Nanobody Design Against a DUF2513 Domain-Containing Protein

The target is a DUF2513 domain-containing protein from Planctomycetota, or possibly one domain of it. The binder is a 121-residue nanobody (VHH).

Target sequence: MKRDMVLVRKLLEFIEAKGARLFKGSIQIEGYEREQITLHLYLLADAGFIELGQDTLADKGPLVLTWKGCDYLDELKAQDRK

Starting binder: QVQLVESGGGLVQAGGSLRLSCAASGFDFSAVGMYWYRQAPGKEREWVAAISASGDRIRYADSVKGRFTISRDNAKNTVYLQMNSLKPEDTAVYYCNVERFLGLDYSVQYWGQGTQVTVSA

The predicted pose of the binder on its target:
């Protein structure tokens, strides 16, 4: 499955806006399958950009940006000003 | 070419103050977070402070909380470290640092040459 950098940014923005230490909702990004979203969440967690709990997607748990994740999103957003 | 140039170090008595500056060039300064590190003789380089791109998030090492203040001026491409109530234990070479993210699994760190801070008893 190919890495989708548009989805990466959309997920970081979603988590910035809607994330929580105890996140209970679903994560839906228009135009993307659940499997793509799940894969990219694990990629972001492995890279250290988000905290994703083992049960967050199945029930409830943390879904938050790390310090590194906030800095990465800031850098991605800066590309829009170019 | 990314360049980071620290200045403002010197010799100061315990209890004194210094203000360090780091002038940055070669990248979009307003897009990235900035960091200060220090390295005492014979020791590993240690993190001191961090500030986000806009300045809205700031974090300090426990050893400097309440004494040091990080700030930035995005119009001047400069990050600062105000150091108050200095102790001999603060003696070190101080480095500014930037990490640029190039994707999910790759980043590059850039460092200045450092500026020496010496705090005498």

The site is mostly helical, with a hydrophobic patch (V8, L43, L44, F49), a stretch rich in aromatic and acidic residues from W67 to E75, and R3 on a loop. Numbering is sequential along each chain, not an antibody scheme. All structures and outcomes here come from model predictions rather than experiments. Each candidate is built from, and compared with, the best design so far, called the incumbent.

Candidate 1. Binder V32, in CDR1, rests against target E75. How does V32->F rate as a change to binding? Result: Beneficial, by prediction, and it becomes the incumbent. F32 keeps that contact and binder F101 gains one with E75, although the binder's R57 and R100 lose salt bridges to target D71 and E75, and its L104 leaves target M5. The ring probably covers the glutamate's carbon chain better.

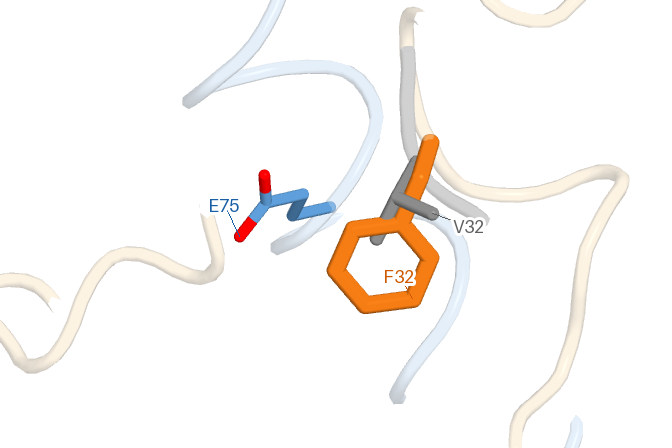
V32->F beside target E75, with the old side chain gray, the new one orange and target residues blue. The close-ups each come from a single predicted structure, whose polar contacts are dashed; a bond that most other predictions lack is treated as absent in the text.

Candidate 2. Binder G103, in CDR3, grazes target M5, F49 and Y72. How does the affinity of G103->K compare with the incumbent's? Result: It is predicted to fall far short. Lysine finds no steady target contact. The loop may need glycine's small size or backbone freedom.

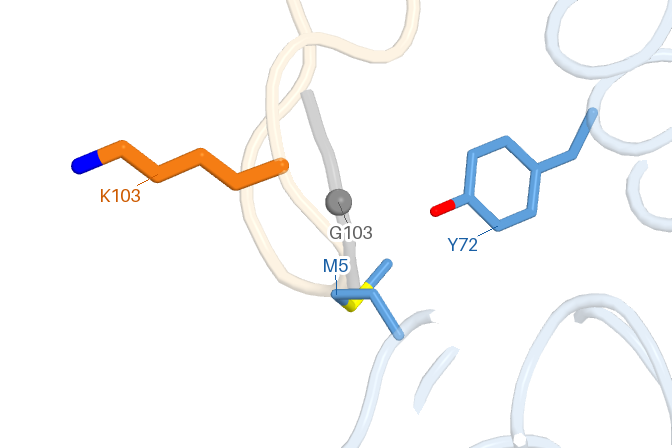
G103->K with target M5 and Y72.

Candidate 3. Binder I58, in CDR2, brushes target W67, and D105, in CDR3, forms a salt bridge with target R3. What is the impact of I58->W + D105->T? Result: Negligible in the prediction, so neither is kept. W58 stays peripheral, T105 only skims R3, and binder R57 loses contact with target C70. The R3 salt bridge seems dispensable, unless the replacements offset each other.

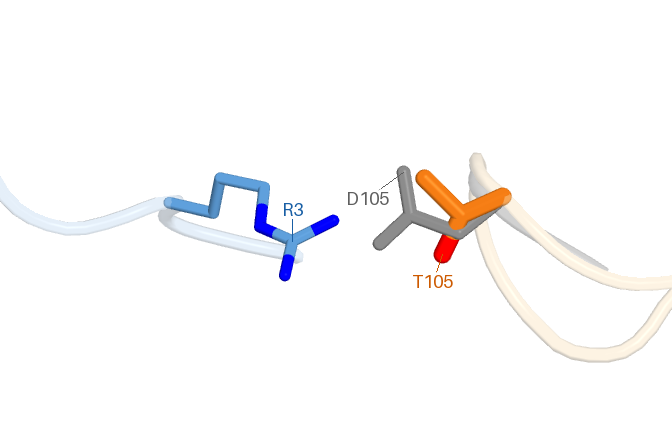
D105->T with target R3.

Candidate 4. Binder F101, in CDR3, lies against target F49, K68, D71, Y72 and E75, with a backbone hydrogen bond to E75. Does binding drop with F101->Y? Result: No, predicted binding holds steady, and the incumbent stays. Tyrosine keeps the hydrogen bond and the packing with F49, K68 and Y72, but not with D71 or E75. Binder D28 gains a salt bridge to target K82. Either ring appears acceptable.

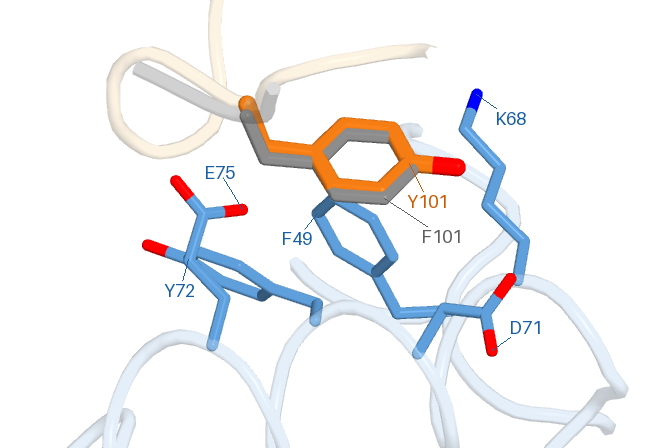
F101->Y among target F49, K68, D71, Y72 and E75.

Candidate 5. Binder A31, in CDR1, lightly meets target D74, E75, A78 and R81, while A50, in CDR2, sits against target W67. How does A31->D + A50->R rate? Result: Harmful, the model predicts. D31 contacts A78 and forms a salt bridge with R81, and R50 still meets W67. However, binder Y35 loses its hydrogen bond and packing with W67, and binder L104 trades target L43 for R3. Arginine may crowd Y35, though the pair hides each replacement's share.

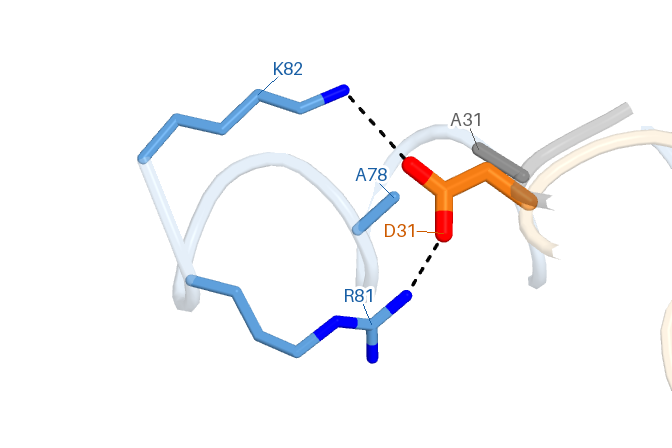
A31->D with target A78, R81 and K82.

Candidate 6. Binder S52, in CDR2, makes slight contact with target W67 and D71. How does S52->G compare with the incumbent? Result: It outperforms it in predicted affinity and takes its place. Glycine's own contacts are just as slight, but binder R57 regains its salt bridge to D71. Removing the side chain plausibly gives the arginine room.

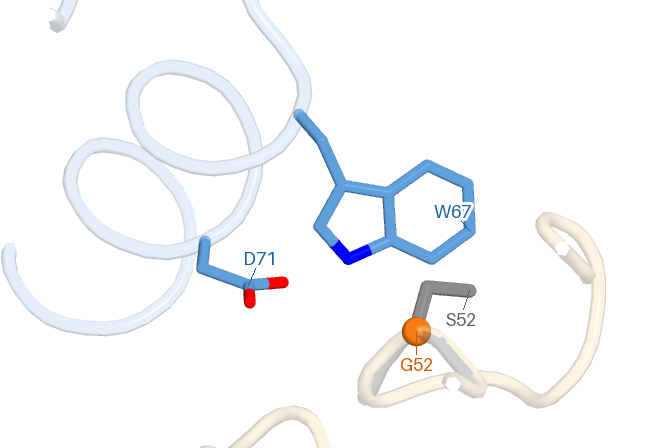
S52->G with target W67 and D71.

Candidate 7. Binder G103 lies at the fringe of target M5, F49 and Y72. What impact does G103->S have? Result: Negative, as modelled. Serine only brushes F49 and Y72, while neighbouring binder L104 shifts from target L43 to M5. Even a small side chain seems to disturb the loop.

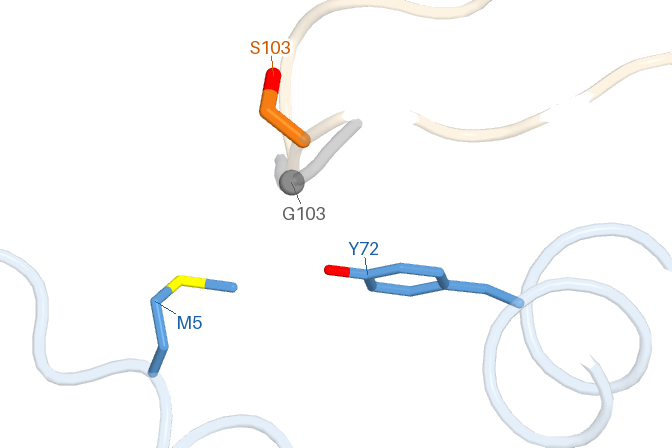
G103->S with target M5 and Y72.

Candidate 8. Binder D105 pairs with target R3, and Y106, also in CDR3, has no lasting target contact. Does binding drop with D105->Y + Y106->E? Result: No, predicted binding climbs, and both enter the incumbent. Y105 lies against target R3, D46 and A47 and hydrogen-bonds to D46, while E106 stays unengaged. The tyrosine's broader footprint is the likely reason, but neither replacement is tested alone.

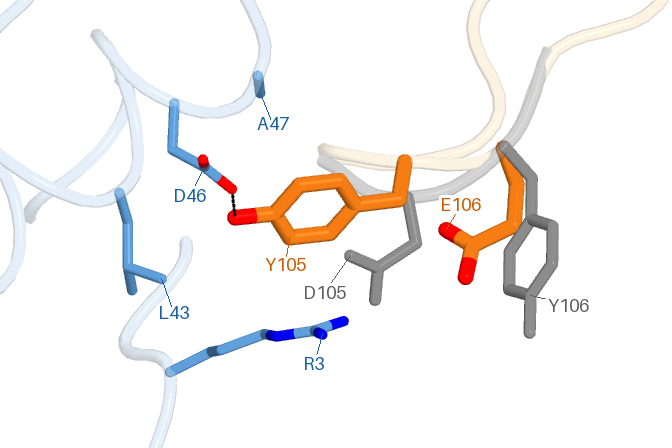
D105->Y + Y106->E with target R3, L43, D46 and A47.

Candidate 9. Binder F32 rests against target E75. How does F32->V, restoring the starting residue, rate? Result: Harmful, according to the model. Valine still touches E75 and binder R100 recovers its salt bridge there, but binder F101 loses its packing with E75 and L104 slips from target L43 to M5. As in candidate 1, aromatic packing appears to be worth more than that salt bridge.

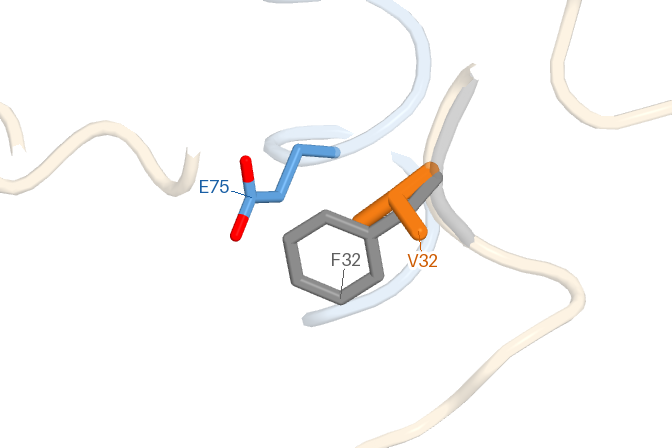
F32->V with target E75.

Candidate 10. Binder G103 now grazes just target F49 and Y72. How does G103->W compare with the incumbent? Result: Its computed affinity is far lower. Tryptophan reaches target R3 and M5, while binder Y105 loses R3. Charged, small and aromatic side chains have all fared worse here, suggesting that the loop's shape depends on glycine.

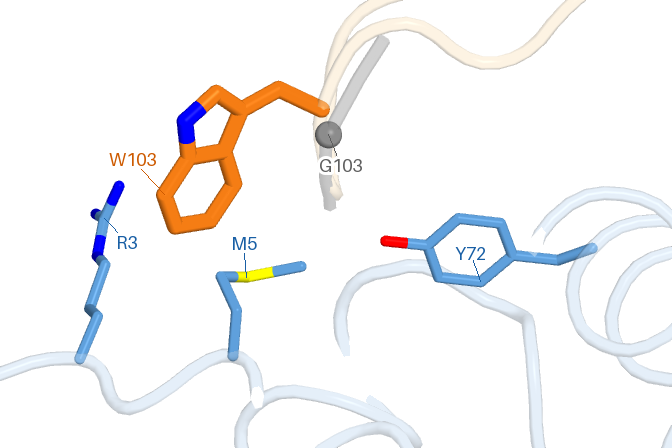
G103->W with target R3, M5 and Y72.

Candidate 11. Binder E99 and R100, in CDR3, each have only marginal contact with target E75. How would you describe the impact of E99->P + R100->K? Result: Negative, by prediction. Both new residues remain marginal, so the contacts do not explain the loss. Proline might constrain the loop, but its effect cannot be separated from lysine's.

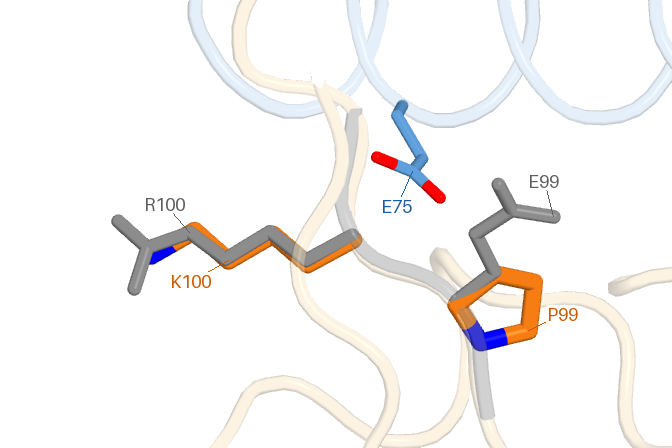
E99->P + R100->K with target E75.

Candidate 12. Binder I58 brushes target W67. Does binding drop with I58->M? Result: No, it is expected to hold steady, and isoleucine stays. Methionine is equally peripheral, as tryptophan is in candidate 3, so this side chain probably contributes little.

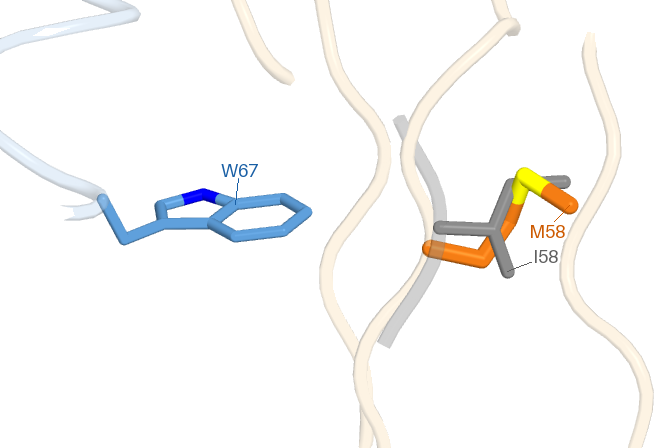
I58->M with target W67.

Candidate 13. Binder E99 skims target E75, a fellow acid. How does E99->F rate? Result: Harmful to predicted binding. Phenylalanine also only skims E75, and the contacts offer no explanation. Glutamate may help support the shape of CDR3.

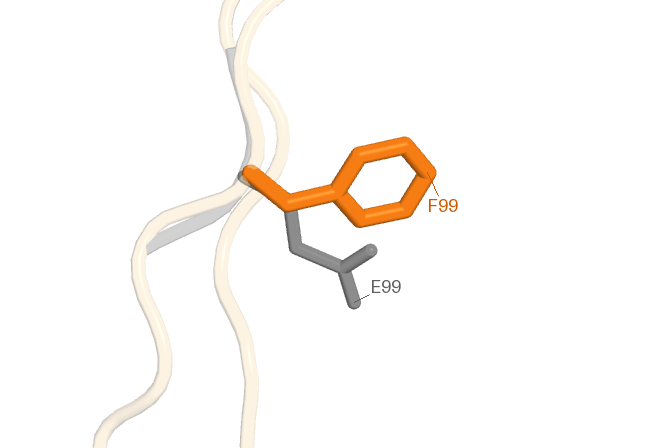
E99->F, with no target residue close enough to be drawn.

Candidate 14. Binder Y105 contacts target R3, D46 and A47, with a hydrogen bond to D46. How does Y105->R compare with the incumbent? Result: It falls short in modelled affinity. Arginine loses those interactions and puts a positive charge near R3. Lost packing and repulsion probably both count, supporting a role for tyrosine in candidate 8.

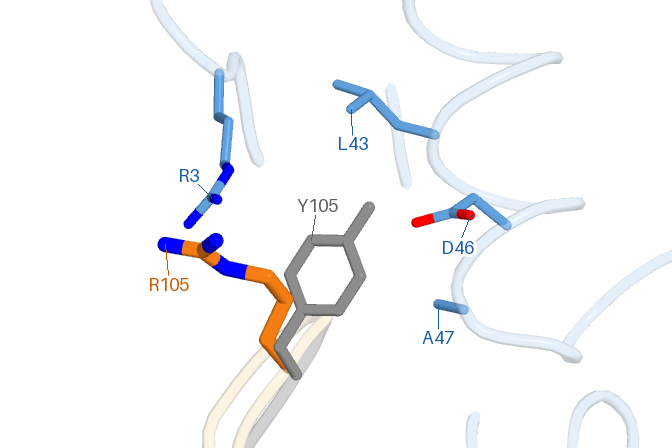
Y105->R with target R3, L43, D46 and A47.

Candidate 15. Binder A50 sits against target W67. What is the impact of A50->D? Result: Negative, the model suggests. Aspartate hardly meets W67, and binder Y35 again loses its hydrogen bond and packing there. Both charges tried at position 50 accompany this loss, so a small nonpolar residue seems to suit the space.

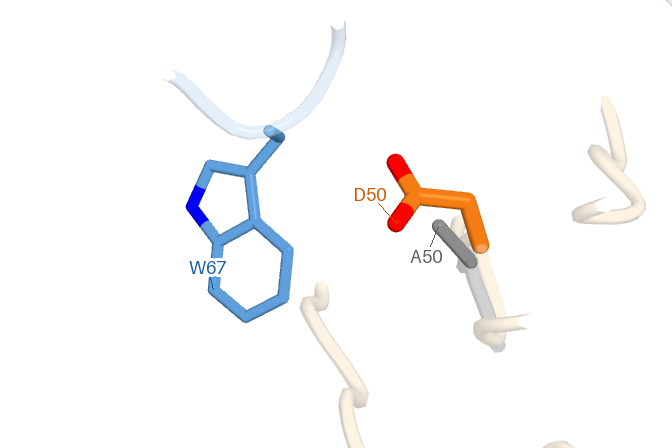
A50->D with target W67.

Candidate 16. Binder L104, in CDR3, nestles against target V8, L43 and F49. Does binding drop with L104->W? Result: Yes, predicted binding drops steeply. Tryptophan keeps those partners, adds target R3, L44, A47 and Y72, and hydrogen-bonds to Y72. Yet binder Y105 loses its packing with target R3 and D46. The ring is probably too bulky, gaining contacts at its neighbour's expense.

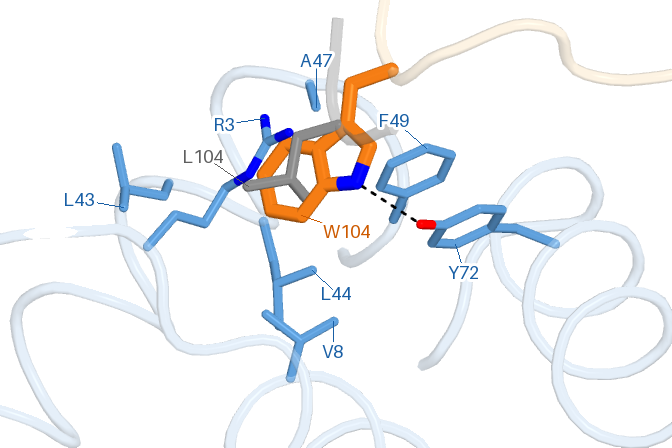
L104->W among target R3, V8, L43, L44, A47, F49 and Y72.

Candidate 17. Binder G52 grazes target W67 and D71, and L104 rests on target V8, L43 and F49. How does G52->D + L104->I rate? Result: Very harmful, as computed. D52 brings a negative charge close to target D74, and binder R57 loses its salt bridges to both D71 and D74. I104 trades L43 for target M5. The disrupted charge pairing is a plausible cause, although isoleucine's different branching may contribute.

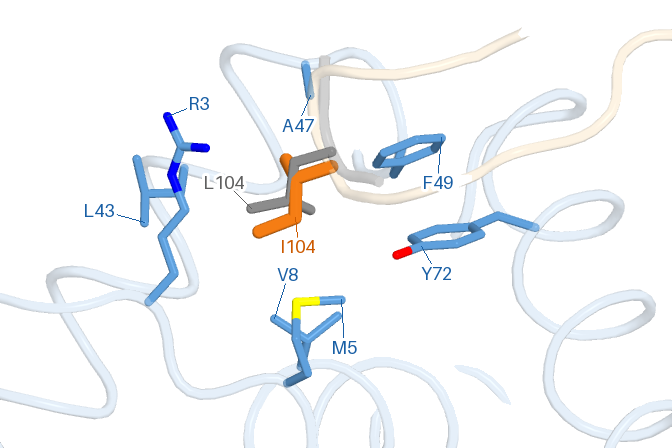
L104->I with target R3, M5, V8, L43, A47, F49 and Y72.

Candidate 18. Binder A53, in CDR2, touches target D74. How does A53->Y compare with the incumbent? Result: Its predicted affinity is lower. Tyrosine also touches D74, so the contacts leave the decline unexplained. The larger side chain may simply fit less well.

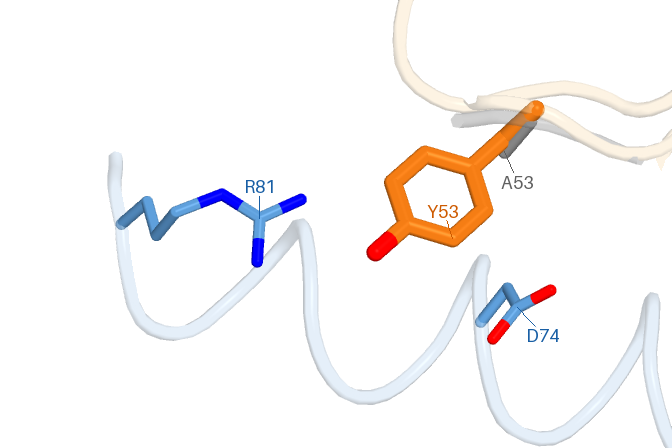
A53->Y with target D74 and R81.

Candidate 19. Binder Y35, in CDR1, lies against target W67 and hydrogen-bonds to W67 and D71. What impact does Y35->D have? Result: Negative, in the prediction. Aspartate makes no stable target contact. It is probably too short to replace the ring and hydroxyl, and its charge is a poor match for D71.

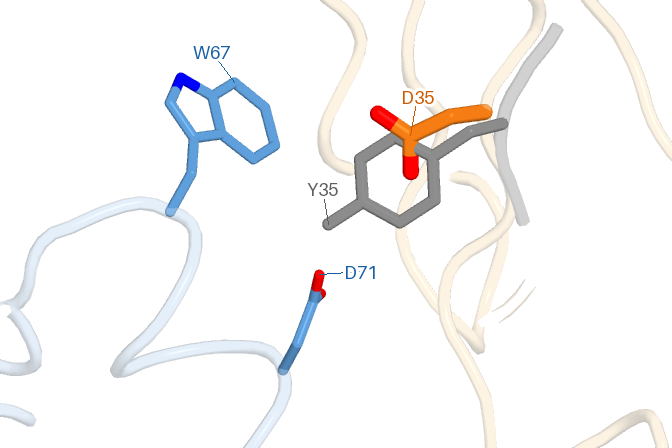
Y35->D with target W67 and D71.

The best design overall is candidate 8, carrying V32->F + S52->G + D105->Y + Y106->E. Its predicted binding is far better than the starting binder's, and its interface is modelled with confidence.

Final binder: QVQLVESGGGLVQAGGSLRLSCAASGFDFSAFGMYWYRQAPGKEREWVAAIGASGDRIRYADSVKGRFTISRDNAKNTVYLQMNSLKPEDTAVYYCNVERFLGLYESVQYWGQGTQVTVSA

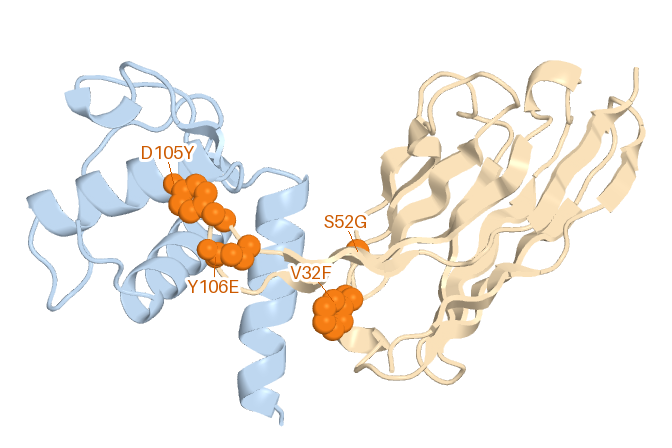
The whole final complex, with the target pale blue, the binder pale orange and side chains that differ from the start as orange spheres.

Around target W67, D71 and D74, the predictions favor binder Y35 for packing and hydrogen bonds, R57 for salt bridges, and small residues at 50, 52 and 53. Binder R59 also contacts W67, but is never varied. Near target E75, they favor phenylalanine at binder position 32 and phenylalanine or tyrosine at 101. For the target's hydrophobic patch they favor binder L104, flanked by G103 and by a Y105 that reaches target R3, D46 and A47. Binder position 58 appears tolerant, while E99 seems worth keeping despite its slight contact.

The predictions argue against a side chain at binder position 103, extra bulk at 53 or 104, charge at 50, acids at 35 or 52 near the target's aspartates, and a positive charge at 105 beside target R3. Above all, they favor replacements that preserve their neighbours' interactions over those that merely add contacts.